User: How does a binder grip a helical surface where small nonpolar patches lie among charges of both signs? That is the problem at this site on a HEPN domain-containing protein from Enterobacterales.

The target sequence: MPVTSTDFIELAKFCASRKDEIGYRNAVARAYYGAYHHVLPHLKQGPKDNHQGLIDYLTTMAWRDDAEPYPKKTLIGLGIALQSLKDQRIISDYKLEATISELDSQVAIKTAEKLLNRCAEMVKTKAS

The starting minibinder, 90 residues long: DEEDNFSDEQIDLIMKFLFKNEGFRSLYIRLLSVVDDERIRKFILDILEQMGFNDIEKDGKIEDDSPDTEKDKKIIEKQYKELLEELKKQ

The predicted pose of the binder on its target:
């Protein structure tokens, strides 16, 4: 049975509810992947298999020459949100001596949820 | 009616400045303490408000008393002056 991007966000919330370090780290990672997989299918162009490449596309190219049918600042904001989440995911996955707090996990989840909401709003503006 | 007052090339320069600085990617208050150009500030703030980053800062007190705060600010100031010079070439 397939999964959706929102399944990742719900798993992030479950991980954070453990109230322990590994839970917070996994919440950050799941929030990132939820956000990444949510943004990707909204775009007509850009790399499909390169996480940093997608972020770079959003911040430098997606808003040029009508490449994507969304406002420039919206596309840039999506890229900034993904970059913030990806930076935190790298710490959570690779920096075992760092501390990932409950606040870090909540910020990651909130950032991902706002990104999902922004995607929904930008599609509604286009469709009308 | 909402119009981007920067050209695509100017936006590229602004984005390079933003992503070069670790403060923007993790703590925006340092960056905004240096950027005094009203058009550039509005550009950054519009993006941050749309994504809700400023809500987190508003809900909590962010204190950055680390010994590197002033060093980071000087680095950002240098990068910002470079951005302004590059924008003038446009």
């Amino acid at each position: 049975m397939p999964v959706t991007s929102t399944d990742f966000i719900e798993l992030a919330k479950f991980c954070a509810s453990r109230k322990d370090e590994i839970g917070y780290r996994n919440a950050v990672a799941r929030a990132y992947y939820g956000a990444y997989h949510h943004v990707l299918p909204h775009l007509k162009q850009g790399p499909k298999d390169n996480h940093q490449g997608l972020i770079d596309y959003l911040t430098t190219m997606a808003w040029r020459d009508d490449a994507e049918p969304y406002p420039k600042k919206t596309l840039i904001g999506l890229g900034i949100a993904l970059q913030s989440l990806k930076d935190q995911r790298i710490i959570s996955d690779y920096k075992l001596e760092a501390t990932i707090s409950e606040l870090d996990s909540q910020v990651a989840i909130k950032t991902a949820e706002k990104l999902l909401n922004r995607c929904a709003e930008m599609v509604k503006t286009k469709a009308s | 009616d909402e119009e981007d007052n920067f050209s695509d090339e100017q936006i590229d320069l602004i984005m390079k400045f933003l992503f070069k600085n670790e403060g923007f990617r993790s703590l925006y208050i340092r960056l905004l303490s240096v950027v005094d150009d009203e058009r550039i500030r509005k550009f950054i703030l519009d993006i941050l408000e749309q994504m809700g980053f400023n809500d987190i800062e508003k809900d909590g007190k962010i204190e950055d008393d680390s010994p590197d705060t002033e060093k980071d600010k000087k680095i950002i100031e240098k990068q910002y002056k470079e951005l302004l010079e590059e924008l003038k070439k446009q």

Model: It has to cover those patches while giving nearby charges a partner or access to water. The structures and effects described here all come from prediction, with no binding measurements behind them.

At the start, the binder's first helix lies against target T59, W63, I76 and I80, its third helix meets target K73, and the following loop reaches target A81. Each variant is compared with the parent, the best design so far, and substituted positions always belong to the binder.

User: What happens with D to L at position 8, R to K at 25 and F to T at 53?

Model: Binder D8 touches target W63 and pairs with K72, binder R25 meets target Q83 and D87, and binder F53 covers target I80, A81 and T111. The variant is predicted to bind far worse, with no reliable docked arrangement. Lost charge pairing and nonpolar cover may both matter, but their effects can't be separated.

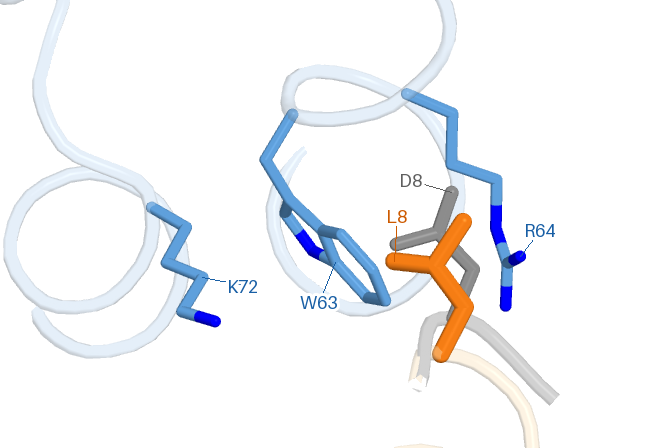
D to L at position 8, with the old side chain gray, the new one orange, and target W63, R64 and K72 blue. Here and below, any dashes link polar atoms that lie close in one sampled model; the text follows the consensus of the predictions, so the two can differ.

User: And M to V at position 15, in the first helix?

Model: The methionine rests on target T59, I76 and I80. Valine is expected to enhance affinity, so this variant becomes the parent. It keeps target T59 and I76, while binder D4 gains a salt bridge to target K73. A shorter, less flexible side chain may let the helix settle more comfortably.

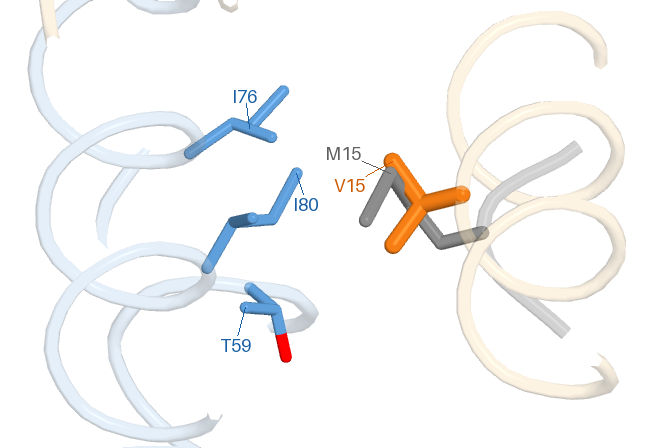
M to V at position 15, beside target T59, I76 and I80.

User: What about I to Q at position 11, one helical turn earlier?

Model: The isoleucine leans on target W63. With glutamine, predicted binding is much worse, and the binder can't be placed with confidence. A flexible amide is probably a poor replacement for a compact, branched side chain against the indole ring.

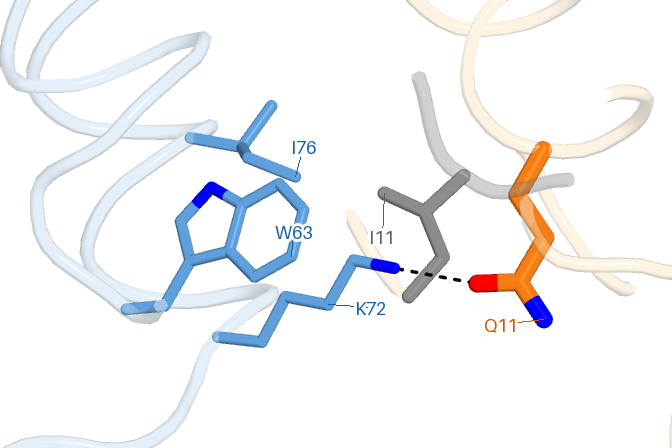
I to Q at position 11, near target W63, K72 and I76.

User: How does D to L at position 4 fare?

Model: In this parent, that loop aspartate pairs with target K73. The substitution is expected to reduce affinity. Leucine finds no lasting contact, so it seems to give up an attraction without supplying a replacement.

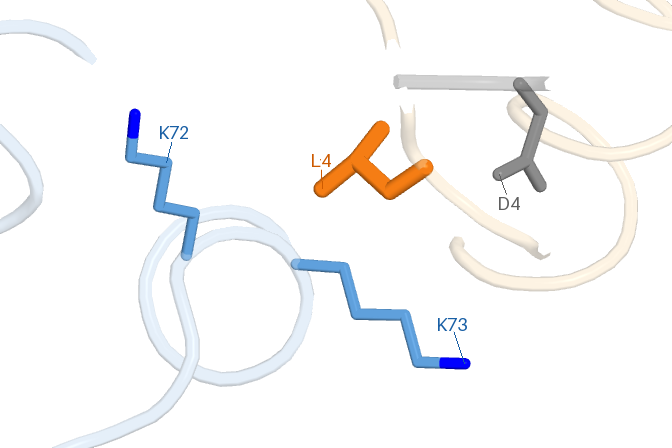
D to L at position 4, with target K72 and K73.

User: And I to K at position 11?

Model: This again replaces the isoleucine against target W63. The variant is predicted to bind far worse, and no dependable pose emerges. Lysine's long chain may fit badly, and its charge could be unwelcome near target K72.

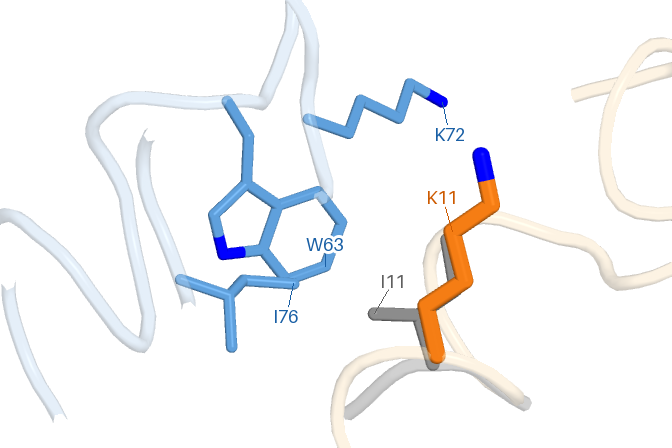
I to K at position 11, overlaid on the parent's pose beside target W63, K72 and I76.

User: What does E to R at position 22 do?

Model: The glutamate sits in the loop after the first helix, without a regular partner on the target. Arginine is predicted to bind better and is carried forward alongside V15. It lies along target Q83 and forms a salt bridge with D87, while the backbone of binder G23 hydrogen-bonds to target S84. Reversing the charge plausibly turns an acidic neighbor into an anchor for the loop, although the pairing of binder D4 with target K73 disappears.

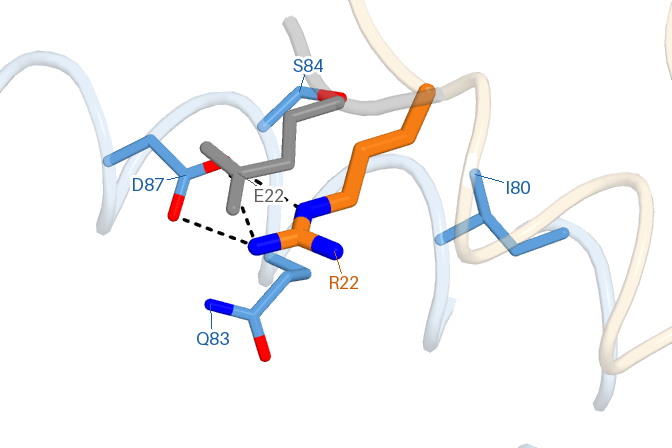
E to R at position 22, with the old binder overlaid on the new pose near target I80, Q83, S84 and D87.

User: What about Y to R at position 28, in the second helix?

Model: The tyrosine only grazes target I80 and S84. Expected affinity is about the same, and the parent stays. Arginine makes no persistent contact, which suggests a peripheral position.

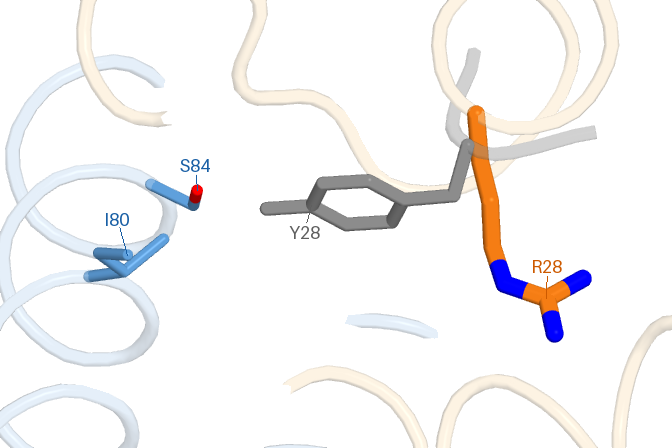
Y to R at position 28, with target I80 and S84.

User: And I to Y at position 11?

Model: Here a ring replaces the isoleucine touching target W63. That is expected to reduce affinity. Tyrosine reaches both W63 and K72 on the target, but binder D46 loses its salt bridge to target K73, and binder L18 leaves target I80. The extra bulk may shift the surrounding interface.

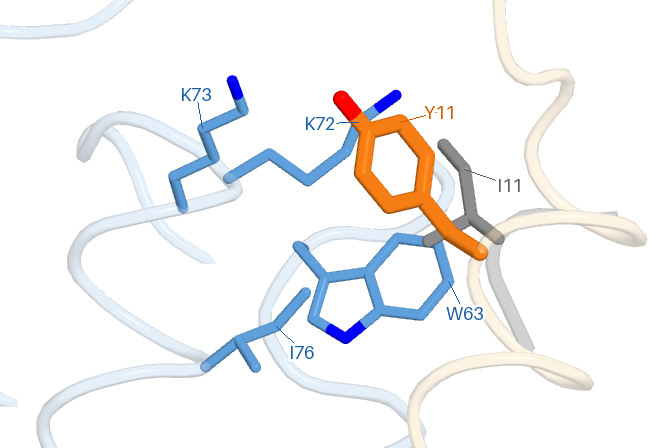
I to Y at position 11, among target W63, K72, K73 and I76.

User: In the third helix, what comes of F to N at position 43?

Model: The phenylalanine lies against target K73. Predicted binding is far worse with asparagine, even though it still touches that lysine and adds a hydrogen bond. Lysine has a long hydrocarbon stem, which a broad ring probably covers better than a small amide can.

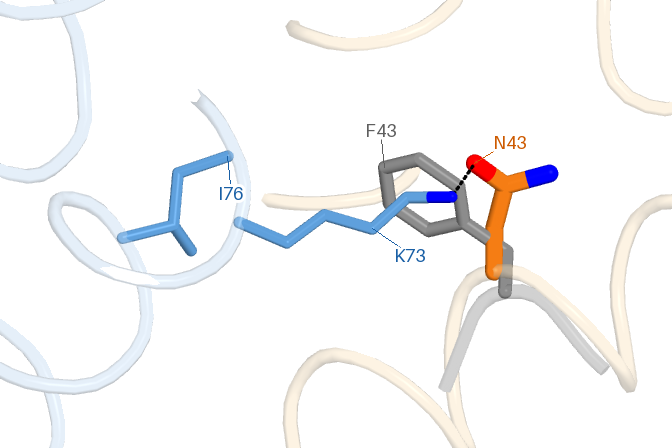
F to N at position 43, beside target K73 and I76.

User: What about V to M at position 15, now that R22 is present?

Model: The valine contacts target T59 and I76. Restoring methionine is expected to reduce affinity. It reaches target I80 again, but binder G23 and F24 lose their hold on target S84. As in the earlier comparison, the longer side chain appears to interfere with the fit elsewhere.

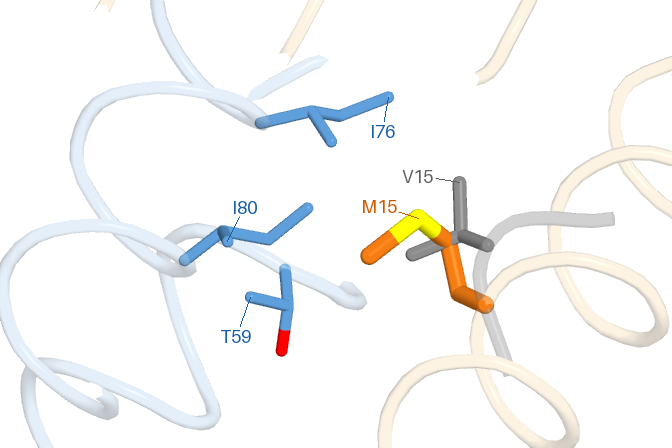
V to M at position 15, with target T59, I76 and I80.

User: Suppose D to E at position 8 comes with R to S at 22 and E to D at 49?

Model: Binder D8 meets target W63 and K72, binder R22 engages target Q83 and D87, and binder E49 has a backbone hydrogen bond with target R118. This combination is predicted to bind worse. The new E8 adds a salt bridge to target R64 and the new D49 pairs with target K114, but serine hardly reaches the arginine's partners. Losing the bridge to target D87 is a plausible cause, though it isn't isolated here.

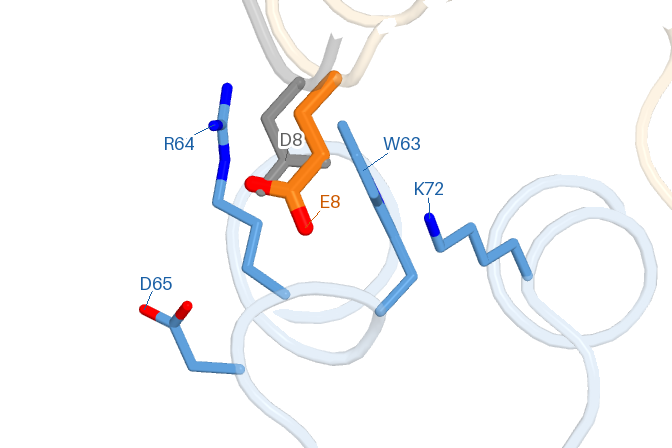
D to E at position 8, near target W63, R64, D65 and K72.

User: And R to E at position 22, I to P at 47 and E to Y at 49?

Model: Binder R22 and E49 have the contacts just described, and binder I47 sits against target K73 and I76. A large reduction in affinity is expected. Neither the glutamate nor the tyrosine holds a contact, and proline only brushes target K73 and G77. Proline could distort the third helix and glutamate could repel target D87, so the blame may be shared.

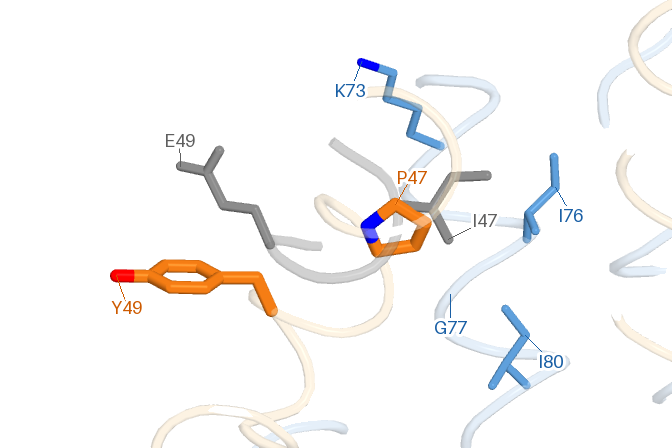
I to P at position 47 and E to Y at 49, with target K73, I76, G77 and I80.

User: What about Y to F at position 28, E to I at 49 and F to A at 53?

Model: Binder Y28 skims target I80 and S84, binder E49 has its backbone bond with target R118, and binder F53 has no stable target contact in this parent. The variant is predicted to bind much worse, with no trustworthy placement. Those sparse contacts don't explain so large a drop.

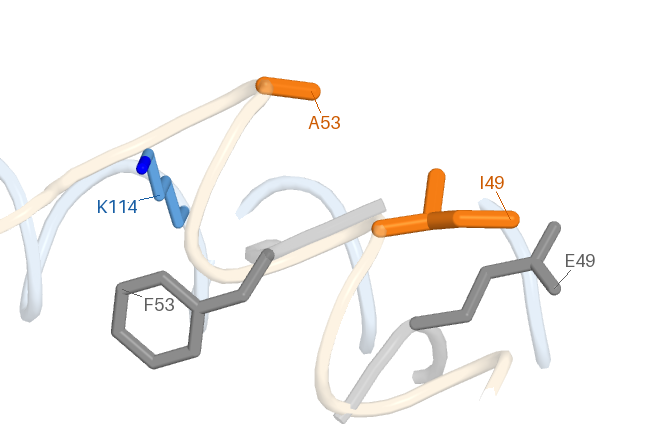
E to I at position 49 and F to A at 53, overlaid on the parent's pose near target K114.

User: What about F to R at position 19, F to K at 24 and N to G at 54?

Model: Binder F19, in the first helix, touches target I55, T59 and Q83. In the binder's loops, F24 lies against target S84, L85, Q88, V107 and T111, while binder N54 has no regular partner. Together the substitutions are expected to enhance affinity, and all three enter the parent. Arginine forms a salt bridge with target D56 and a hydrogen bond with T59, lysine pairs with target D104, and glycine makes no lasting contact. Matching these acidic residues may outweigh the lost aromatic packing, but no single substitution can take the credit.

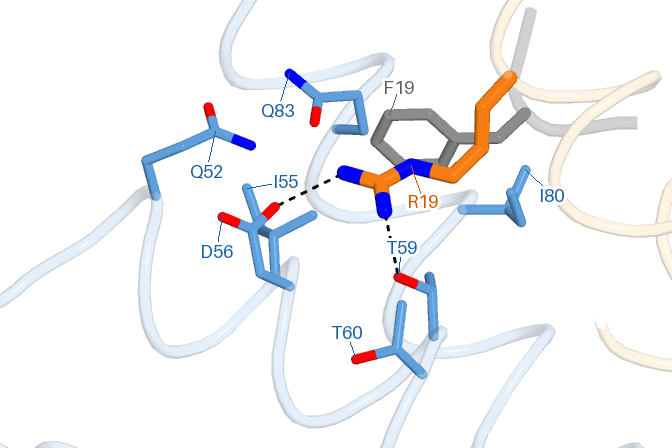
F to R at position 19, with target residues including I55, D56, T59 and Q83.

User: How does D to E at position 46 compare?

Model: This third-helix aspartate touches target K73 and pairs with its charge. Predicted binding is essentially unchanged, so the parent keeps aspartate. Glutamate makes the same contacts, presumably because the flexible lysine accommodates either length.

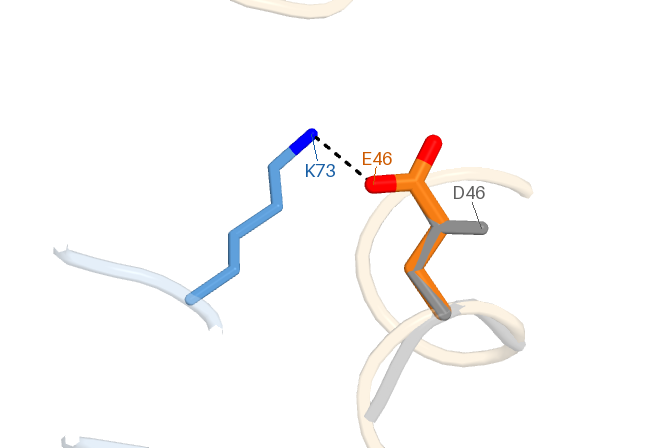
D to E at position 46, beside target K73.

User: And R to Y at position 19?

Model: The arginine bonds to target D56 and T59. Tyrosine is expected to reduce affinity sharply. It loses both partners and merely grazes target Q83. This lone substitution suggests that arginine's charge and reach matter greatly in this parent.

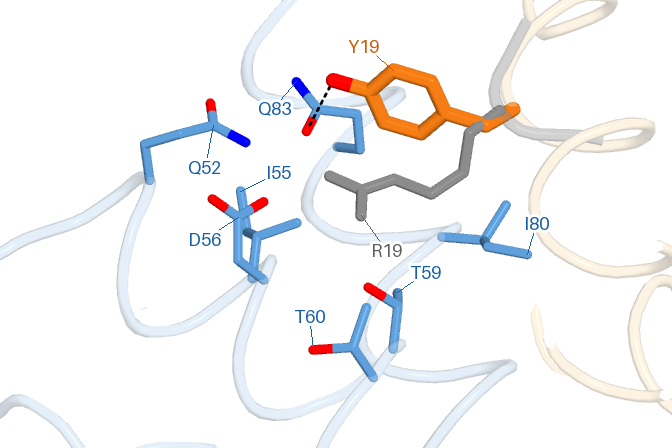
R to Y at position 19, with target residues including D56, T59 and Q83.

User: What does I to T at position 11 do?

Model: The parent's isoleucine still rests on target W63. The variant is predicted to bind about equally well and isn't carried forward. Threonine keeps that contact and hydrogen-bonds to target K72. Like isoleucine, and unlike glutamine, lysine or tyrosine, it branches next to the backbone, so shape may count for more here than strict hydrophobicity.

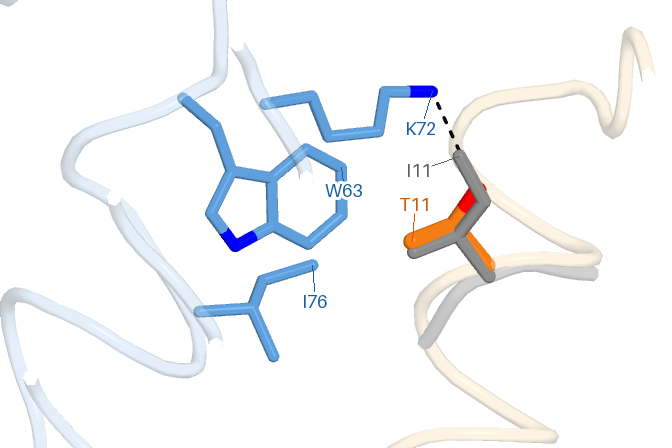
I to T at position 11, near target W63, K72 and I76.

User: And K to Y at position 24, F to R at 43 and I to M at 47?

Model: Binder K24 pairs with target D104, binder F43 covers target K73, and binder I47 nestles among target K73, I76, G77 and I80. Binding is predicted to be far worse, and the pose becomes uncertain. Removing a salt bridge, placing a positive charge beside a lysine and reshaping a nonpolar contact could each contribute.

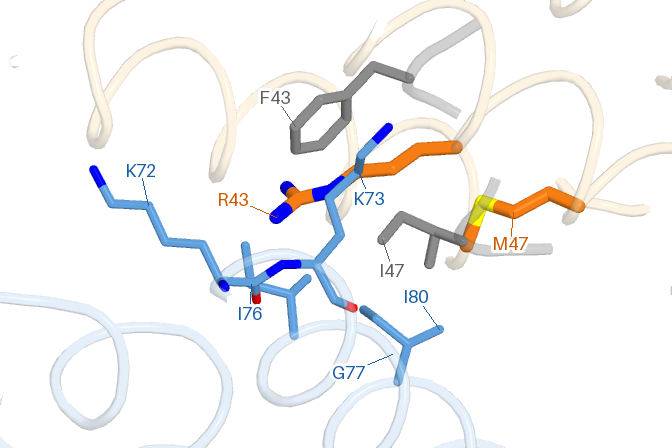
I to M at position 47 and F to R at 43, overlaid on the parent's pose near target K72, K73, I76, G77 and I80.

User: Which design comes out best, and what does this target want from a binder?

Model: The best is the parent carrying V15, R19, R22, K24 and G54, which is predicted to bind far better than the start and has a confidently modelled interface.

Its sequence: DEEDNFSDEQIDLIVKFLRKNRGKRSLYIRLLSVVDDERIRKFILDILEQMGFGDIEKDGKIEDDSPDTEKDKKIIEKQYKELLEELKKQ

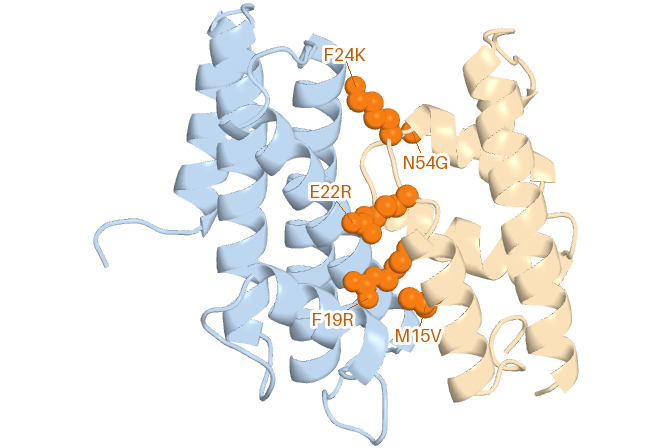
The whole final complex, with the target pale blue, the binder pale orange and the side chains that differ from the start as orange spheres.

The predictions favor a closely fitted, mostly nonpolar center. That means a compact branched residue, isoleucine or threonine, at binder position 11 against target W63, valine over methionine at 15 against target I76, and phenylalanine at 43 along target K73. Binder I47 and M51 cover the patch around target I80, though neither is varied alone.

Around that center, they favor complementary charges: arginine at binder position 19 for target D56, arginine at 22 for target D87, and either acidic residue at 46 for target K73. Binder K24, D8 and D12 pair with target D104, K72 and R64 respectively, but their individual worth is less certain.

They disfavor long or bulky side chains at binder position 11, tyrosine at 19, glutamate at 22 and a small amide at 43. Proline at 47 and small residues at 53 are also suspect, although they appear only in combinations. An added contact seems to help only when the surrounding fit survives.